User: The target is RelE, the mRNA-degrading endonuclease of a Phyllobacterium RelBE toxin-antitoxin system: MIELDYTTRFKKSLSKLSSDQQLLVRNALKLFVGEPHHQDLDFKKRSGSKYYTIRADIRLRIAMTKVGDRFYLLELTGNHDDINSLDRQKR

The starting design is an 87-residue minibinder: MTKFEKLKEESKEELKAFKEELREMKNFSTAKFFAEMFIDDLKTRFLEFRKENPKEGISVDEVIKVVRELKDELYAFLEKLIKEAKQ

Modelled complex:
């Protein structure tokens, strides 16, 4: 079973979402913990990046880093542009 | 029943179901993580309700009170689960 923790940046990005969007994020994370390869999550490592992503909704993603064998650190939630800005800072 | 009382009742039912989800989690750090997310969601929900329903006359203090009551109930439940696991 996957373990999760989060950064201050993730918590701030989550708090900016509506209650409906926060529910979508929470449900995606519940699914990820139990079934990380579930097709709806589209769990993958971004090409050329340390970041992994899952889909919470068609326009809502969660970025994370792998910090252990079954341990992920949540870094940011937001739209595609928000996630892309993380990669630009590292490239 | 007022709209606010209905929201409180719905949130209490959601908390009841969520407690059962927490009971099935085998890792305390994971349960604590989701409990914190659940409370953040409740805060957002009640603040949005207040903004969207100004005629209800709900103060920020009333929002803080109800969210704190639900939070205290949830964390008391977590403490109970921890004590049961030590036995």
């Amino acid at each position: 079973m996957i373990e999760l923790d989060y950064t201050t940046r993730f918590k701030k990005s989550l708090s900016k979402l509506s209650s409906d969007q926060q529910l979508l994020v929470r449900n995606a994370l519940k699914l990820f913990v139990g079934e990380p390869h579930h097709q709806d999550l589209d769990f993958k490592k971004r090409s050329g990046s340390k970041y992994y992503t899952i889909r919470a909704d068609i326009r809502l993603r969660i970025a994370m880093t792998k910090v252990g064998d079954r341990f992920y650190l949540l870094e940011l939630t937001g739209n595609h542009d928000d996630i892309n800005s993380l990669d630009r800072q590292k490239r | 029943m007022t709209k606010f009382e209905k929201l409180k009742e719905e949130s209490k039912e959601e908390l009841k179901a969520f407690k059962e989800e927490l009971r099935e989690m085998k890792n305390f750090s994971t349960a604590k993580f989701f409990a914190e997310m659940f409370i953040d969601d409740l805060k957002t929900r009640f603040l949005e309700f207040r903004k969207e329903n100004p005629k209800e006359g709900i103060s920020v203090d009333e929002v803080i009170k109800v969210v704190r009551e639900l939070k205290d109930e949830l964390y008391a439940f977590l403490e109970k689960l921890i004590k049961e696991a030590k036995q």

Where does it sit?

Reply: Mainly its second helix meets the target. Binder Phe33, Phe34 and Met37 cover a largely hydrophobic patch that includes target Leu4, Tyr6, Leu14, Leu29 and Val33, while acidic binder residues pair with target Lys11, Arg26 and Lys30. All structures and outcomes here are computed rather than measured, so real binding may differ.

User: Do the binder substitutions F34V and M37D help or hurt?

Reply: They are predicted to hurt badly. Binder Phe34 lies against target Arg26, Leu29, Lys30 and Val33, and binder Met37 against target Leu14, Arg26 and Leu29. The variant cannot be placed reliably. Shrinking one hydrophobic side chain and putting a charge beside leucines could both contribute.

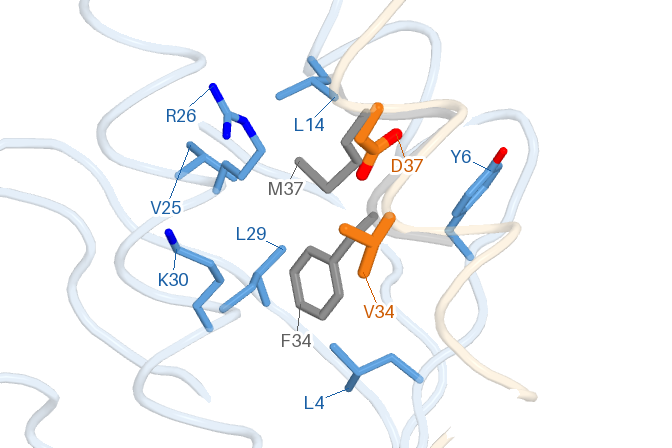
F34V and M37D are overlaid on the earlier pose, with old side chains gray, new ones orange, and target residues, including Leu14, Arg26 and Leu29, blue. These views use one predicted model apiece and draw its polar contacts as dashes; some don't hold up in repeat predictions, and the text doesn't count them.

User: Say what F34G with R45Y does to the interaction.

Reply: It greatly loosens the modelled interaction, leaving no dependable pose. Binder Arg45 sits near the like-charged target Arg26, but any relief from replacing it is probably outweighed by losing the binder's Phe34 ring. Glycine can also destabilize a helix.

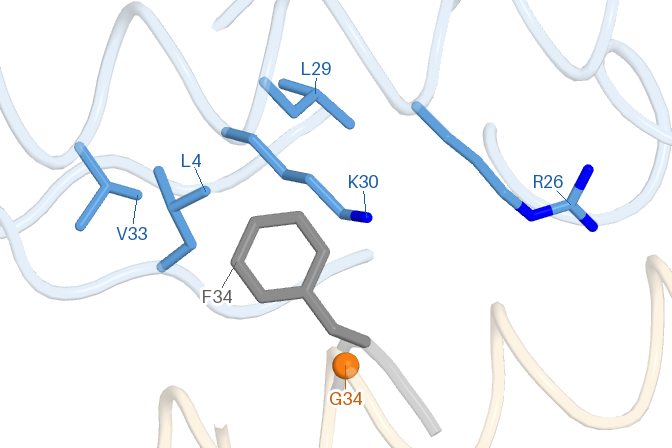
F34G is shown with target Arg26, Leu29, Lys30 and Val33.

User: Would F18I with F34K be considered affinity-maturing?

Reply: No, predicted affinity erodes sharply, and the binder's placement becomes uncertain. Binder Phe18 only grazes target Arg26, so the likelier cause is binder Lys34, which would bring positive charge to a hydrophobic spot between target Arg26 and Lys30.

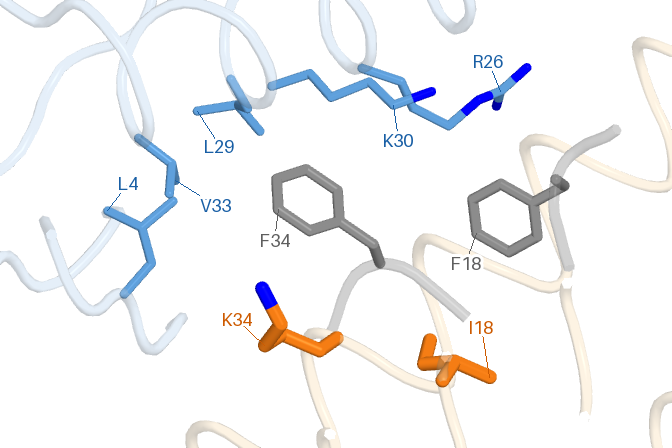
F18I and F34K appear with target Arg26, Leu29 and Lys30.

User: Classify F33Y with E36V: enhancing, neutral or detrimental?

Reply: Strongly detrimental in the prediction, with no trustworthy pose. Binder Phe33 rests on target Leu4, Tyr6, Leu29 and Leu74, and binder Glu36 hydrogen-bonds to that tyrosine. The added hydroxyl may fit poorly among leucines, or valine may be a poor substitute for the polar, helix-friendly glutamate.

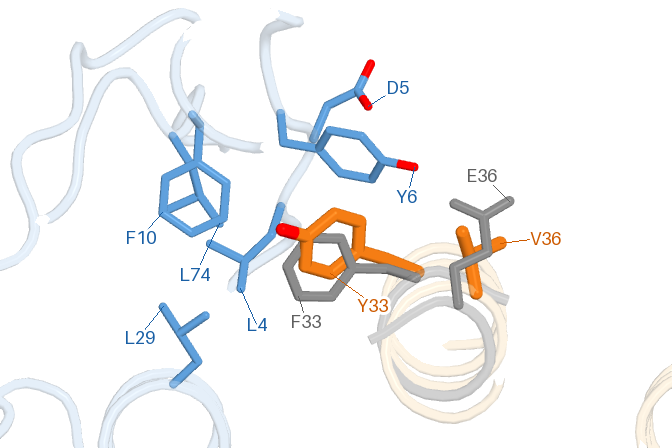
F33Y and E36V are shown with target Leu4, Tyr6, Leu29 and Leu74.

User: What do S29H and T30K do to binding?

Reply: Nothing notable; predicted binding holds steady. Binder position 29 makes no lasting contact as serine or histidine. Binder Thr30 brushes target Ile2 and Glu3, whereas lysine reaches target Met1 and Val33, perhaps offsetting a lost hydrogen bond from binder Asn27 to target Glu3. The starting design remains the incumbent.

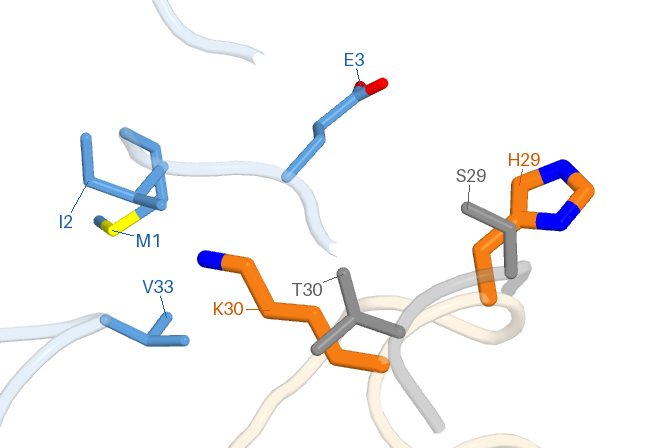
S29H and T30K appear with target Met1, Ile2, Glu3 and Val33.

User: Do E36I and E48N help or hurt?

Reply: They are expected to hurt, and the new contacts are unresolved. Isoleucine cannot make binder Glu36's hydrogen bond to target Tyr6. Binder Glu48 touches target Ser18 and bonds to the target Ser19 backbone, which the shorter asparagine may not reach.

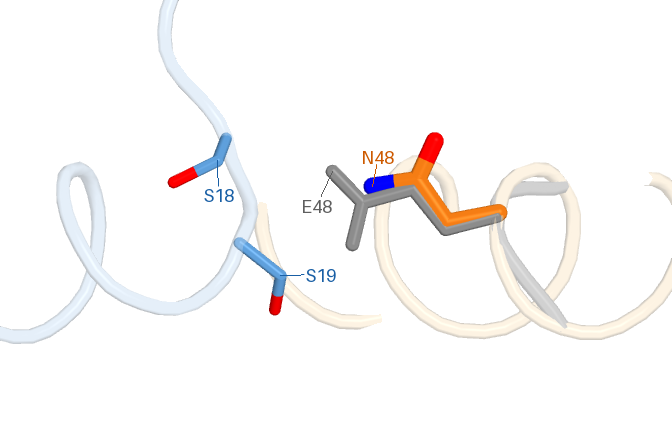
E48N is overlaid on the earlier pose beside target Ser18 and Ser19.

User: Say what E21L with E36L does to the interaction.

Reply: It loosens the predicted interaction severely, and no clear docking emerges. Leucines can reproduce neither binder Glu21's salt bridge to target Lys30 nor binder Glu36's bond to target Tyr6. Removing both acids plausibly makes a poorer match for this basic surface.

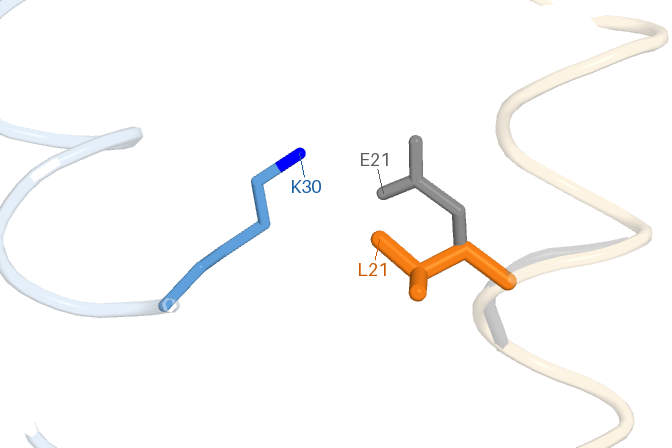
E21L is overlaid on the earlier pose beside target Lys30.

User: Would N27S with S29T count as affinity-maturing?

Reply: No, computed affinity stays flat. Binder Ser27 keeps asparagine's hydrogen bond to target Glu3, and binder Thr30 gains a bond there too. Binder Thr29 only skims target Glu3 and Leu4. These small polar groups seem roughly interchangeable here.

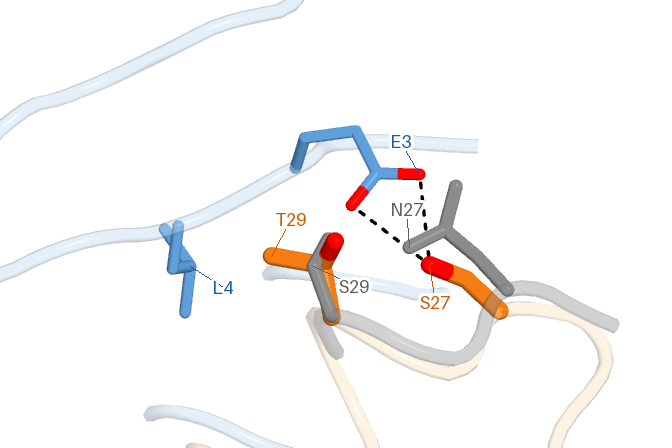
N27S and S29T are shown with target Glu3 and Leu4.

User: Is F18W with T44N enhancing, neutral or detrimental?

Reply: Detrimental to predicted affinity, with the pose left in doubt. Binder Thr44 leans on target Ser19 and hydrogen-bonds to target Gln22, a geometry asparagine may not match. Tryptophan might also crowd the place where binder Phe18 just reaches target Arg26.

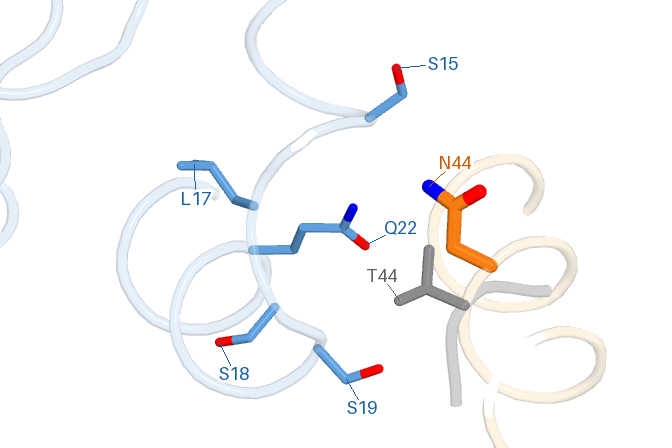
T44N appears with target Ser18, Ser19 and Gln22.

User: What do F34H and E48Y do to binding?

Reply: They weaken modelled binding greatly, and no reliable arrangement remains. Histidine is smaller and more polar than binder Phe34, so it probably suits target Leu29 and Val33 less well. Tyrosine may also disrupt binder Glu48's bond to the target Ser19 backbone.

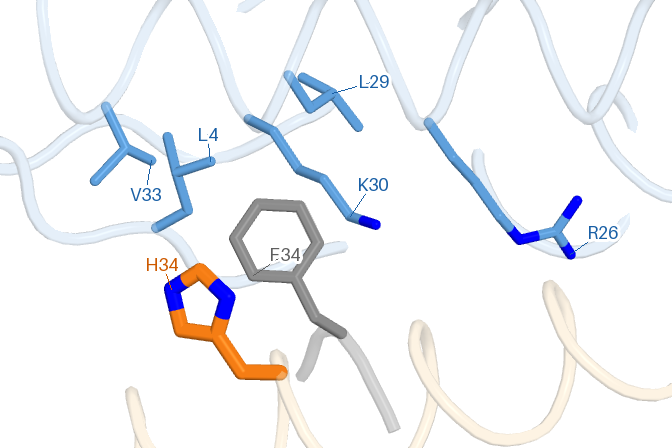
F34H is shown with target Arg26, Leu29, Lys30 and Val33.

User: Do E21G and R45Y help or hurt?

Reply: They hurt in the prediction, leaving the binder's position unsettled. Glycine removes the side chain that pairs with target Lys30 and may loosen the binder's first helix. Tyrosine removes a positive charge near target Arg26, but its own effect cannot be separated.

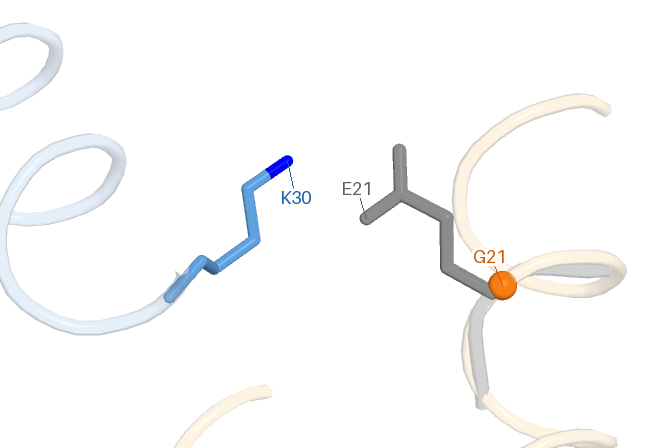
E21G is overlaid on the earlier pose next to target Lys30.

User: Say what E21W with N27H does to the interaction.

Reply: Nothing notable; the predicted interaction holds. Binder Trp21 lies against target Lys30 and binder His27 against target Glu3, exchanging polar bonds for packing. The pose shifts, bringing binder Phe33 to target Phe10 and binder Phe34 to target Leu4, while hydrogen bonds to target Ser19 and Gln22 disappear. Gains and losses seem to cancel, and the incumbent stays.

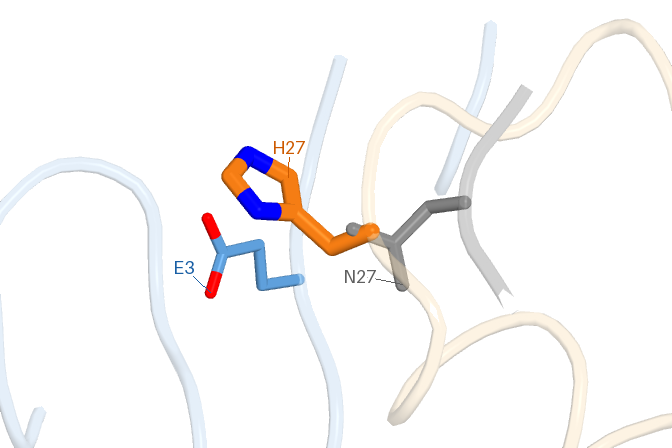
N27H appears beside target Glu3.

User: Would M37I with D41E be considered affinity-maturing?

Reply: Yes, predicted affinity rises greatly, and this variant becomes the incumbent. Binder Ile37 keeps methionine's contact with target Leu14 and Arg26, though not Leu29. Binder Glu41 preserves aspartate's salt bridge to target Arg26 and trades its bond to target Ser19 for packing against target Gln22 and Leu23, plus a backbone hydrogen bond with that glutamine. Binder Phe18 also settles onto target Arg26, and binder Glu48 gains a bond to target Ser19, while binder Asn27 loses its bond to target Glu3. The longer acid and compact hydrophobe probably seat the helix better, though neither can take sole credit.

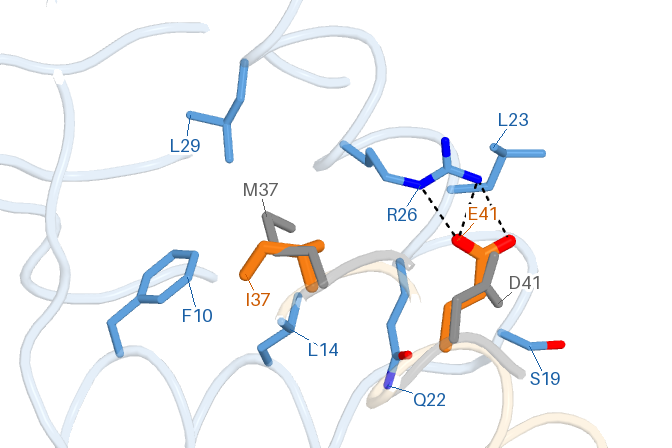
M37I and D41E are shown with target Leu14, Gln22, Leu23 and Arg26.

User: Classify F33V with E41Q against this incumbent: enhancing, neutral or detrimental?

Reply: Neutral, as computed. Binder Val33 retains target Leu4, Asp5 and Tyr6 but loses target Leu29 and Leu74, while binder Ser29 and Thr30 gain bonds to the target Leu4 backbone. Binder Gln41 still lies along target Gln22 and Leu23, with a hydrogen bond replacing the salt bridge to target Arg26. Reach may matter more than charge there.

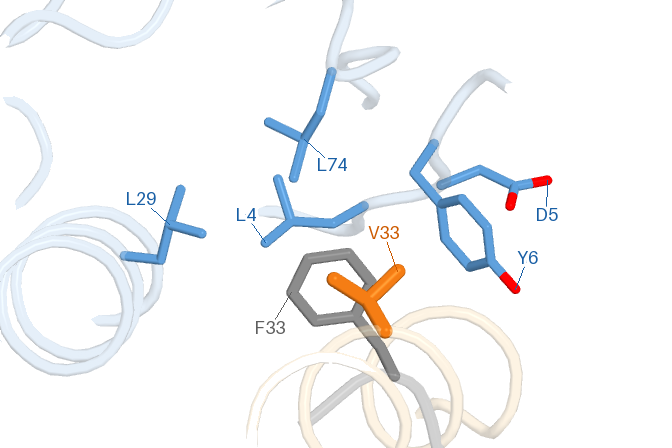
F33V appears with target Leu4, Asp5, Tyr6, Leu29 and Leu74.

User: What do F28P and E69K do to binding?

Reply: Expected binding is essentially unchanged. Neither binder position, 28 at the start of the second helix or 69 in the third, has steady target contact before or after, which probably explains the tolerance.

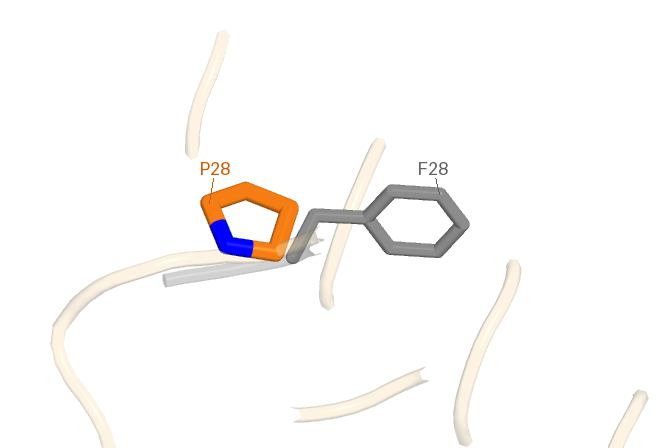
F28P is shown with no target residue close enough to draw.

User: Do E14D and F33S help or hurt?

Reply: Neither, by prediction. The shorter binder Asp14 loses the salt bridge to target Arg26, but binder Glu21 takes it up. Binder Ser33 keeps only target Tyr6 among the ring's partners, while binder Ser29 bonds to the target Leu4 backbone, possibly compensating.

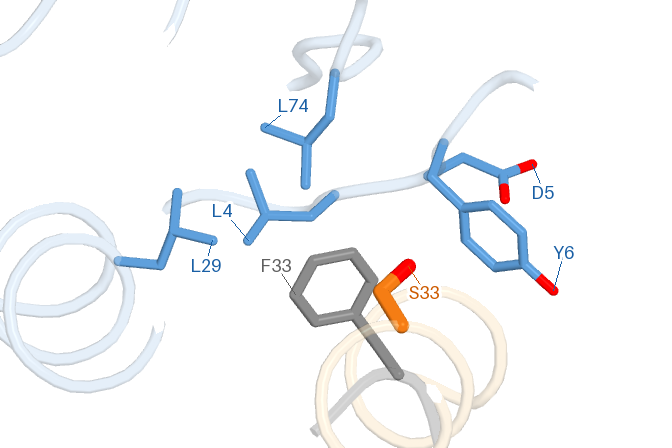
F33S appears with target Leu4, Tyr6, Leu29 and Leu74.

User: Say what F18M with S29K does to the interaction.

Reply: The modelled interaction holds, and the incumbent is unchanged. Binder Met18 covers target Arg26 as phenylalanine does, and binder Lys29 finds no steady partner where serine grazes target Glu3. Binder Asn27 regains its bond to that glutamate, while binder Glu14 loses its bridge to target Arg26.

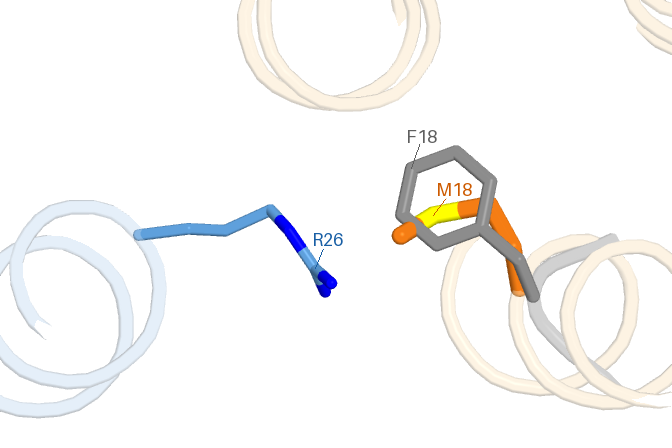
F18M is shown beside target Arg26.

User: Would S29R with F33T count as affinity-maturing?

Reply: Yes, predicted affinity improves, and both substitutions are kept. Where serine only grazes target Glu3, binder Arg29 forms a salt bridge with target Asp5 and rests against target Phe71. Binder Thr33 gives up the ring's contacts with target Asp5, Leu29 and Leu74, but stays on target Leu4 and Tyr6 and hydrogen-bonds to the Leu4 backbone. Binder Thr30 bonds to that backbone too, although binder Glu36 loses its bond to target Tyr6. A smaller residue at 33 may let the helix approach this strand, with arginine securing it, but neither substitution is tested alone.

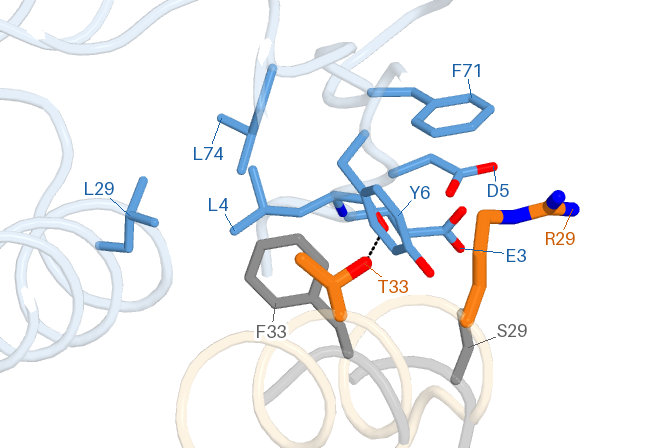
S29R and F33T appear with target Leu4, Asp5, Tyr6 and Phe71.

User: Which design is best overall?

Reply: The one carrying S29R, F33T, M37I and D41E, predicted to bind far better than the start: MTKFEKLKEESKEELKAFKEELREMKNFRTAKTFAEIFIDELKTRFLEFRKENPKEGISVDEVIKVVRELKDELYAFLEKLIKEAKQ

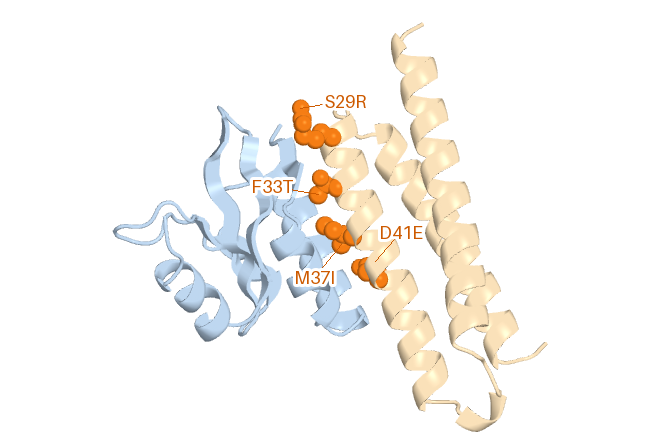
The whole final complex shows the target in pale blue and the binder in pale orange, with side chains that differ from the start as orange spheres.

User: What does this target want from a binder?

Reply: The predictions favor a helix with a hydrophobic center: binder Phe34 over target Leu29 and Val33, and binder Ile37 against target Phe10 and Leu14. Around it they favor acids, with binder Glu21 meeting target Lys30, and binder Glu36 and Asp40 meeting target Lys11. Binder position 41 appears to suit a long polar side chain, glutamate or glutamine, spanning target Gln22, Leu23 and Arg26.

At one end, binder Arg29 pairs with target Asp5, and the small hydroxyl-bearing binder Thr30 and Thr33 bond to the target Leu4 backbone. At the other, binder Thr44 and Glu48 bond to target Gln22 and Ser19.

The predictions argue most against small, polar or charged replacements for binder Phe34, and also against aliphatic replacements for binder Glu36. Variants altering binder Thr44 or Glu48 fare worse too. Because every substitution comes paired with another, these preferences remain inferences.